Substitutions in a minibinder against FabG

The target was 3-oxoacyl-[acyl-carrier-protein] reductase FabG from Pseudomonadota, an enzyme of bacterial fatty acid synthesis. The modelled site consisted largely of beta strands, with neighbouring helices and loops.

Target sequence, possibly only part of the protein: MKLSKKGVKAAALALNVGDTASFGTFAQNVAQLLQQRWQRDTFDYLLNNAGIGLNVPFAETSEAQFDELMNIQFKGPFFLTQRLLPLLADKGRILNVSSGLARFALPGYAAYAAMKGAMEVLTRYQAKELGGRGISVNIIAPGAIETDFGGGNSAG

Starting binder, 87 residues: MSSFRIIYAADEDDTIEAIAQYFKGDGPLVNVTDSQRPFDDATLDWLKRLARRDYAVKNGVDPDDVEVDIEMEDGAGALIFDTSDDN

This is the structural model for those sequences.
Amino acid sequence: MKLSKKGVKAAALALNVGDTASFGTFAQNVAQLLQQRWQRDTFDYLLNNAGIGLNVPFAETSEAQFDELMNIQFKGPFFLTQRLLPLLADKGRILNVSSGLARFALPGYAAYAAMKGAMEVLTRYQAKELGGRGISVNIIAPGAIETDFGGGNSAG
Amino acid sequence: MSSFRIIYAADEDDTIEAIAQYFKGDGPLVNVTDSQRPFDDATLDWLKRLARRDYAVKNGVDPDDVEVDIEMEDGAGALIFDTSDDN
Repeated sequence: MKLSKKGVKAAALALNVGDTASFGTFAQNVAQLLQQRWQRDTFDYLLNNAGIGLNVPFAETSEAQFDELMNIQFKGPFFLTQRLLPLLADKGRILNVSSGLARFALPGYAAYAAMKGAMEVLTRYQAKELGGRGISVNIIAPGAIETDFGGGNSAG
Repeated sequence: MSSFRIIYAADEDDTIEAIAQYFKGDGPLVNVTDSQRPFDDATLDWLKRLARRDYAVKNGVDPDDVEVDIEMEDGAGALIFDTSDDN
């Protein structure tokens, strides 16, 4: 059942964030959908919310596991955001996703947390470089609040 | 000079609220979520909770009174939605 007065206007599109070669086509599909359903050339807000987990000791993390994390958590969002910038309206907003594990070390999360730390650095640069268009770029760190003395642990 | 901040959230409910407040305003949101797997039930539930909370924030209503109907295609990794009252 839709909302009582109006339904949420929504549409789903196929995307593999680990496949940067597909991003040109994806951007074209977004542009077409915006025209057909929203009668617009642009969208206003981007949430880079794709992610996968990995809990493997540092000494045992394989290159394949590392590459999958890199592709989904960092390289994908990097180039997807780059490809979508022409479709993002001035004064729009981007939110990236980090984790509390970028602040608090928990065994098994070295590769995962490194990618989230990289996203925090990237976000700072995106905020600087896109500010001239009035675009805000920030990052959320789920599970980042730790309890006193002994630390809380969580994954974002 | 543009600002940059890290938004800290304690749990899943705080995370959804912070996202909804961050995107408070009119216009479409492109939510990039799953890259390599069909959405499972938990992921779909999370997307509906975000859409519900986003609508509630934009329109000043109780999220518990909001129903969201989202259809997802197999292989979908992005959801575009607009919860503005006047769209």

The starting binder paired its backbone with the target in several places. Its first strand ran along target Ile139 to Gly143, its second along target Tyr45 to Ala50, and its fourth along target Lys9 to Leu13. Its first helix laid Ile19, Tyr22 and Phe23 over the surface around target Leu95. All structures and binding effects described here came from computation, not measurement.

Step 1. The V32W, A76L, A78M variant was predicted to bind far more weakly than the running best, then the starting design. Binder Val32, in the second strand, had rested against target Leu15 and Leu80, loop residue Ala76 against Ala12, and fourth-strand Ala78 against Leu15 and Phe26. The variant could not be placed reliably. All the new side chains were larger, so crowding was a plausible cause.

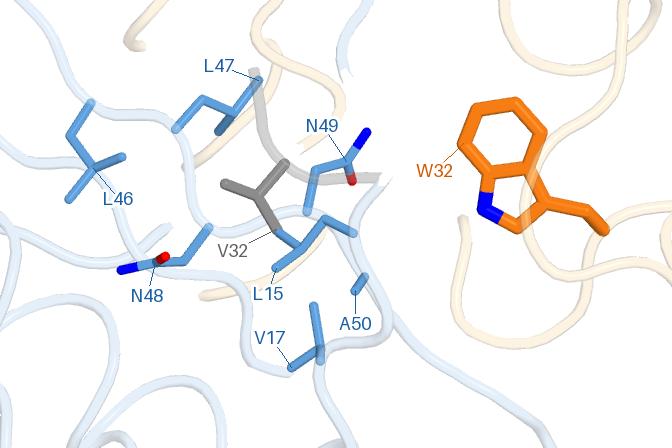
V32W overlaid on the earlier pose, with the old side chain gray, the new one orange and target residues, including Leu15, Leu47 and Asn49, blue. Throughout, dashed lines are the polar contacts of just the one model drawn; some don't hold up in repeat predictions, and the text doesn't count them.

Step 2. P28R, V32I and S35D on the binder: predicted binding sharply down versus the running best. Binder loop residue Pro28 had nestled among target Leu34, Trp38, Arg40 and Phe43, and Ser35 had touched Asn16 and Val17. No dependable complex emerged. Arginine may have suited that largely nonpolar patch poorly, but the added aspartate and the enlarged residue 32 were also suspects.

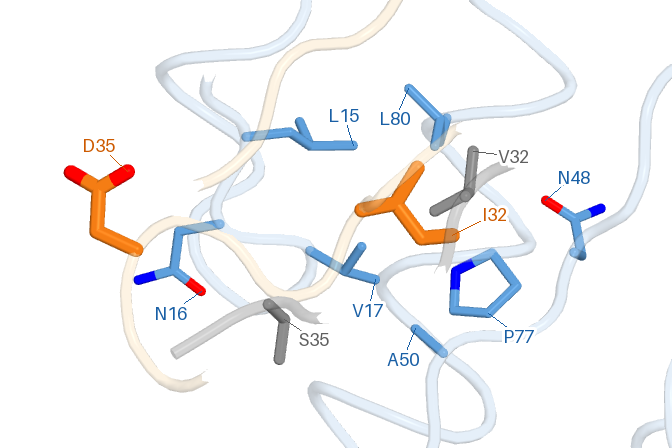
V32I and S35D overlaid on the earlier pose, near target Leu15, Asn16, Val17 and Leu80.

Step 3. The substitutions were F23W, V32I and S35V, and the binder's computed hold on the target became much looser. Binder Phe23 had covered target Tyr45, Leu46, Leu47, Arg93 and Leu95. Tryptophan may have been too broad there, although V32I had also featured in the previous loss. The binding geometry was too uncertain to decide.

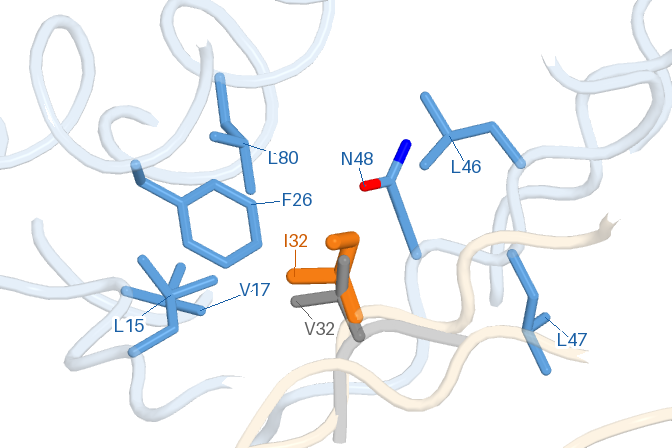
V32I among target Leu15, Phe26, Leu46 and Leu80.

Step 4. The F4Y, A9I, D26I variant was expected to bind far more weakly than the running best. Binder loop residue Phe4 had leaned on target Thr123, Arg124 and Ile139, first-strand Ala9 had sat against Ile140, and the loop backbone at Asp26 had hydrogen-bonded to Tyr45. A branched residue at position 9 could have disturbed strand pairing, but there was no trustworthy structure to check.

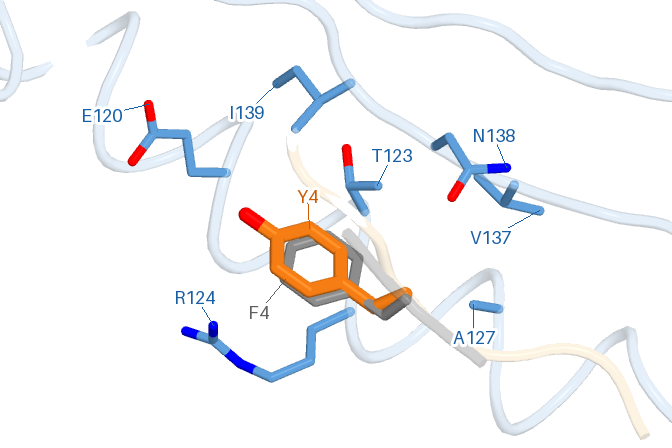
F4Y beside target Thr123, Arg124 and Ile139.

Step 5. Y8A, D69W and A78I on the binder: modelled binding down versus the running best. First-strand Ala8 lost the tyrosine's contact with target Ala144 and only grazed Ala141. Third-strand Trp69 gained backbone pairing with target Val8 and Ala10, and binder Ile78 added packing against Leu13. Losses elsewhere, including binder Val32 against target Leu15, may have outweighed these gains.

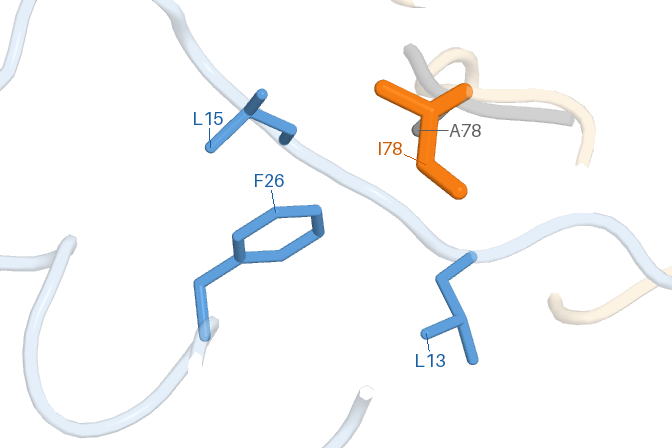
A78I beside target Leu13, Leu15 and Phe26.

Step 6. The substitutions were F23L, L29M and A78D, and the predicted hold became looser. Binder Leu23 retained only target Tyr45, which second-strand Met29 touched as leucine had. Binder Asp78 lost target Leu15 and Phe26, and its backbone partner changed from Leu13 to Ala11. A carboxylate probably fitted badly on that oily surface.

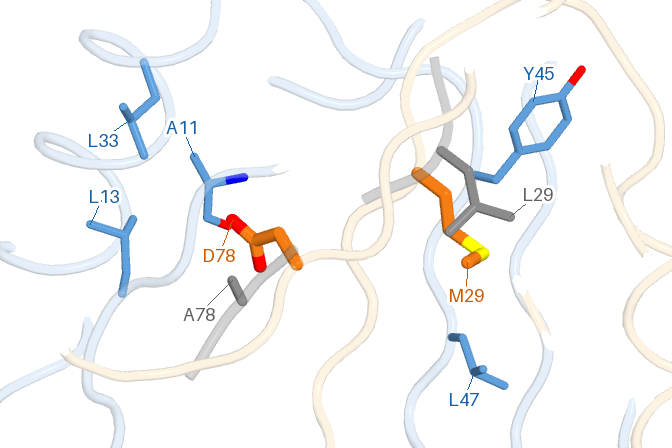
A78D and L29M near target Ala11, Leu13 and Tyr45, with the old binder overlaid on the new pose.

Step 7. The S2W, R5L, V68L variant was predicted to bind much more weakly than the running best. Near the binder's N-terminus, Ser2 had only brushed the target, while Arg5 had bonded through its backbone to target Asn138 and Ile139. Third-strand Val68 had touched target Val8. No reliable arrangement was found, and the old contacts did not explain why.

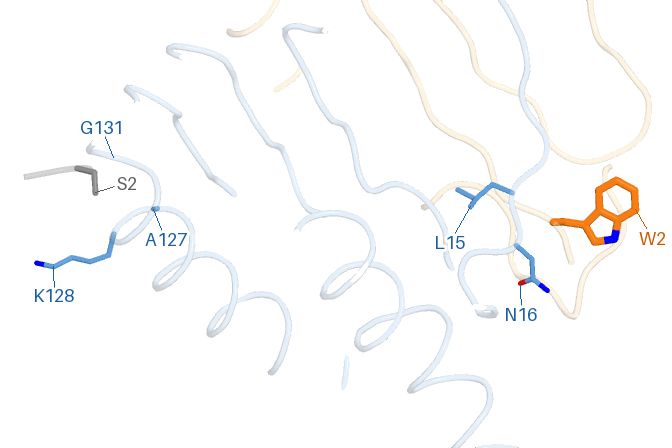
S2W overlaid on the earlier pose, with target Ala127, Lys128 and Gly131.

Step 8. R5E, V30L and D86Q on the binder: predicted binding up versus the running best. Second-strand Leu30 kept valine's backbone pairing and its contacts with target Phe43 and Leu46, and also reached Phe26 and Leu84. Binder Glu5 preserved its backbone bonds, and Gln86, in the tail, hardly met target Lys5. Fuller occupation of the hydrophobic pocket seemed the likeliest explanation, though V30L was not tested alone. All three substitutions were carried forward.

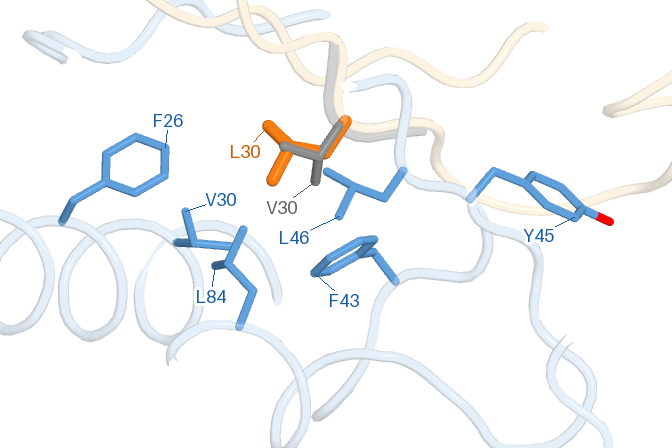
V30L among target Phe26, Phe43, Leu46 and Leu84.

Step 9. The substitutions were G27N, V32L and E67Q, and the computed hold became far looser than that of the new running best. Binder Gly27 had skirted target Asp44 and Tyr45 from a loop, and third-strand Glu67 had paired with the backbone of target Lys5. The variant had no credible placement. Lost glycine flexibility or extra bulk at position 32 could have contributed.

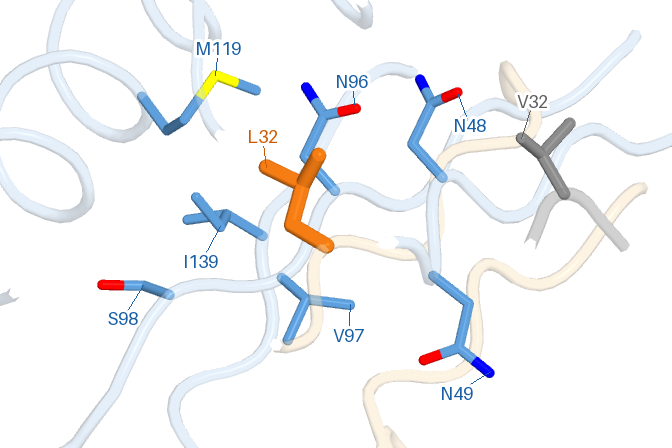
V32L overlaid on the earlier pose, with target Asn48, Asn49 and Val97.

Step 10. The F23I, Y55W, L79V, T83I variant was expected to bind more weakly than the running best. Binder Ile23 reached only target Tyr45, as leucine had. The other positions kept their target partners: Lys5 for second-helix Trp55, Ala12 for fourth-strand Val79, and, faintly, Lys5 and Val8 for loop residue Ile83. This pointed tentatively to loss of the broad phenyl ring.

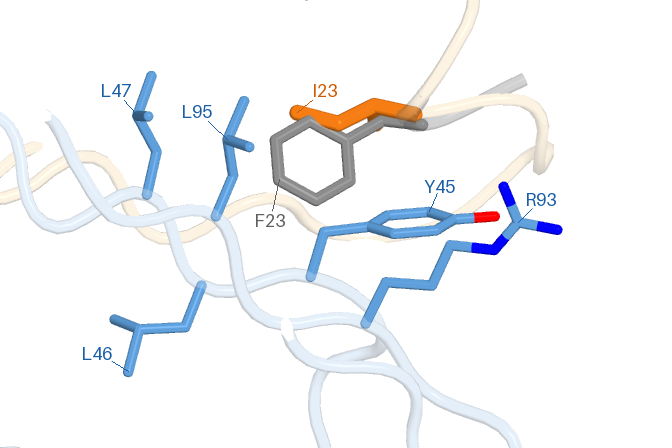
F23I beside target Tyr45, Leu47, Arg93 and Leu95.

Step 11. I6M, V32F, E71F and F81L on the binder: modelled binding steeply down versus the running best. Binder Phe32 gained target Phe26, Leu46, Asn48 and Leu84 but lost its backbone bond to Asn49. First-strand Met6 added target Glu120, third-strand Phe71 remained peripheral, and fourth-strand Leu81 traded target Ala10 for Val8. More packing thus brought no net benefit, and the contacts did not account for so large a drop.

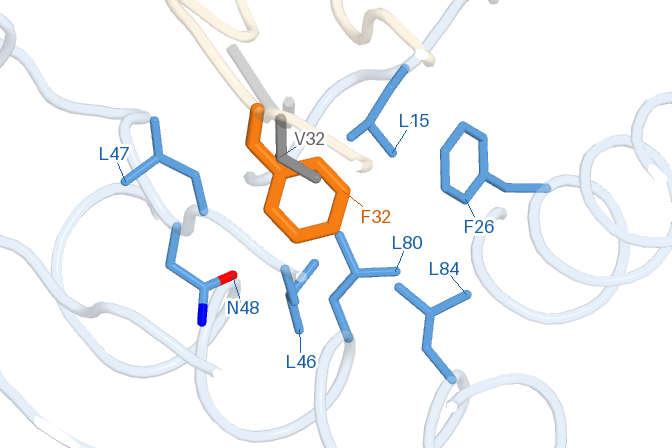
V32F among target Leu15, Phe26, Leu46, Leu80 and Leu84.

Step 12. The substitutions were F23V, L29I, V68M and D69S, and the predicted hold became much looser. Binder Val23 kept only target Tyr45. Binder Ile29 added target Leu47, Met68 stayed on Val8, and Ser69 paired with Val8 and Ala10 instead of Gly7 and Val8. As in step 10, binder Asp26 lost its bond to target Tyr45, suggesting a disturbance extending from the helix into the following loop.

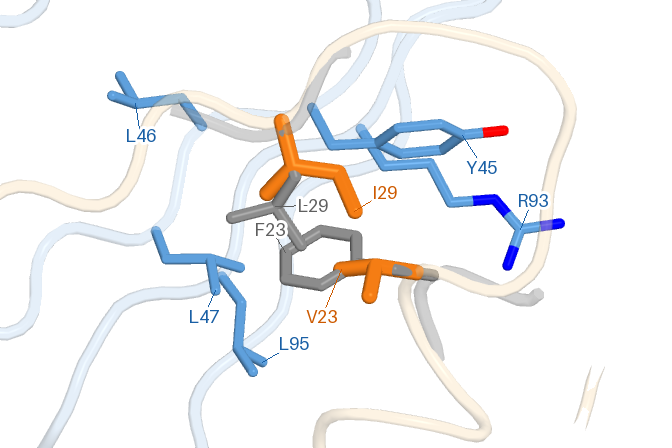
F23V and L29I around target Tyr45, Leu47 and Leu95.

Step 13. The L30V, N31L, D34T, D69E variant was predicted to bind far more strongly than the running best. The pose shifted, and the binder's second strand apparently slid by one residue. Asn31 had hydrogen-bonded to target Asn49, whereas Leu31 took over Leu30's pocket among target Phe26, Phe43, Leu46 and Leu84, along with its backbone pairing. Binder Val30 now lay on target Tyr45, and Leu29 reached Trp38. Binder Thr34 kept only glancing contacts where aspartate had packed against target Val17, Ala50 and Ile72, and Glu69 paired with target Val8 and Ala10. Because side chains alternate between the faces of a strand, moving the leucine may have favored the new alignment, though no substitution was isolated. All four were carried forward.

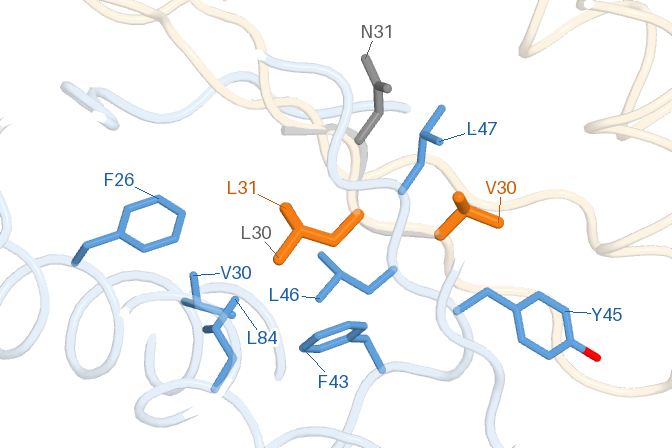
L30V and N31L with target Phe26, Phe43, Tyr45, Leu46 and Leu84.

Step 14. Q36R, Y55W and G77V on the binder: computed binding far down versus the running best. Loop residue Arg36 lost glutamine's backbone bond to target Asp148, Trp55 exchanged target Gly7 and Val8 for Lys6, and fourth-strand Val77 added target Leu15. Binder Pro28 replaced Leu29 against target Trp38, suggesting a partial return to the earlier alignment.

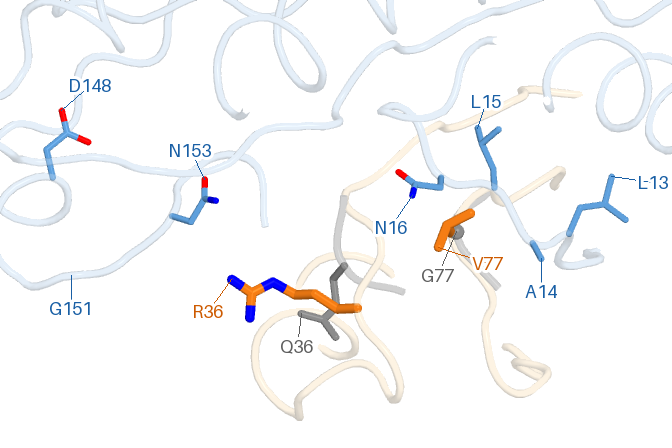
G77V and Q36R with target Leu13, Leu15 and Asp148.

Step 15. The substitutions were F23S, E67Q and E71R, and the expected hold became far looser. In the binder's third strand, Glu67 had formed a salt bridge with target Lys5, and Glu71 another with target Arg37. Neutralizing one charge and reversing the other presumably removed those attractions, while serine could hardly replace Phe23's nonpolar surface. No reliable complex was available to separate these effects.

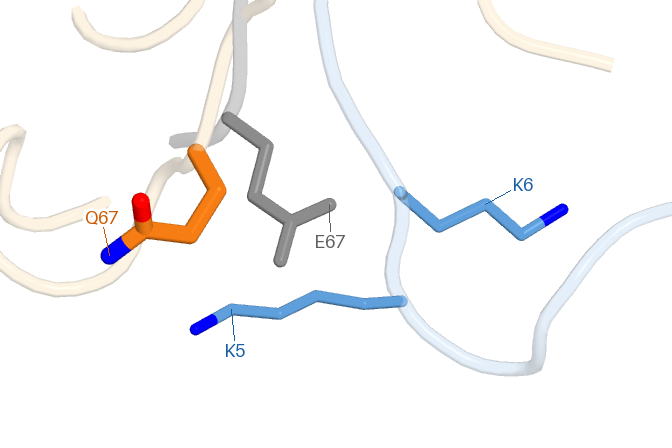
E67Q overlaid on the earlier pose, beside target Lys5 and Lys6.

Step 16. The A9P, T33H, D40R variant was predicted to bind more weakly than the running best. Binder Pro9 lost alanine's backbone bonds to target Ala141 and Gly143, consistent with proline's rigid ring and missing amide hydrogen. Second-strand His33 gained packing against target Val17 and Leu80 and a bond to Asn48, but lost threonine's bonds to Leu47 and Asn49. Binder loop residue Arg40 merely approached target Gly151. Poorer strand pairing was a likely cost.

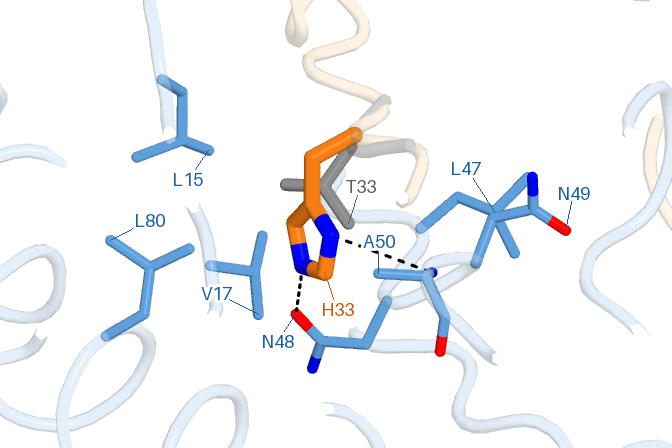
T33H among target Leu15, Val17, Asn48, Ala50 and Leu80.

Step 17. The substitutions were A9G, P28A, G77A and D82A, and the modelled hold became much looser. Binder Gly9 kept its backbone bonds but lost target Ile140. Fourth-strand Ala82 still touched target Trp38, without aspartate's bonds to Trp38 and Lys9, and Ala77 added target Leu15. Binder Ala28 paired with target Asp44 and Tyr45 while Leu29 left Trp38, again hinting at a slipped strand.

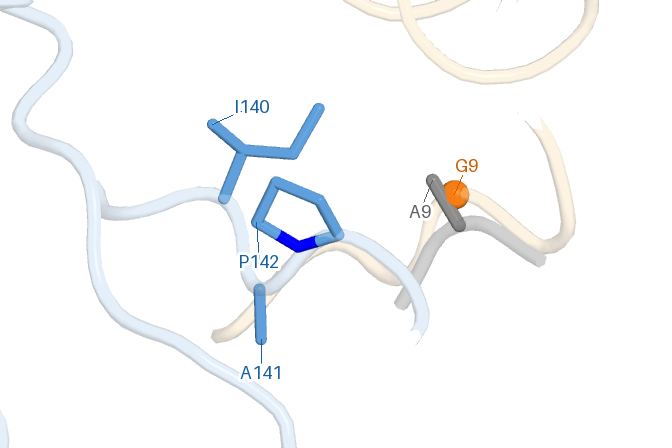
A9G beside target Ile140, Ala141 and Pro142.

The overall best was the step 13 design, predicted to bind far more strongly than the start. It carried R5E, N31L, D34T, D69E and D86Q, with position 30 back at valine.

Final sequence: MSSFEIIYAADEDDTIEAIAQYFKGDGPLVLVTTSQRPFDDATLDWLKRLARRDYAVKNGVDPDDVEVEIEMEDGAGALIFDTSDQN

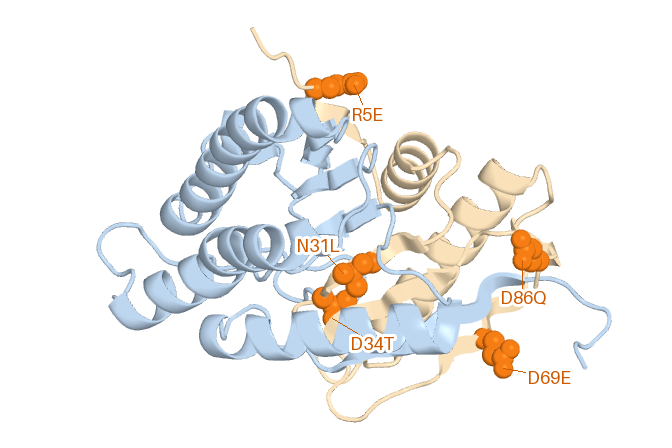
The whole final complex, with the target pale blue, the binder pale orange and side chains that differ from the start as orange spheres.

The predictions favored a binder that paired its strands with the target's backbone and placed a leucine among target Phe26, Phe43, Leu46 and Leu84. In the best design this was binder Leu31, flanked by Leu29 against target Trp38 and by a compact, hydrogen-bonding Thr33. They also favored aromatic Tyr22 and Phe23 over target Arg93 and Leu95, small alanines at binder positions 9 and 78, and acidic Glu67, Glu71 and Asp82 facing target Lys5, Arg37 and Trp38, respectively.

The predictions disfavored variants that replaced binder Phe23, Ala9 or Ala78, enlarged Val32 in the original alignment, or appeared to undo the later alignment. Because substitutions always came in groups, these preferences remained inferences. Overall, added bulk seemed useful only where it filled a pocket and left the backbone pairing intact.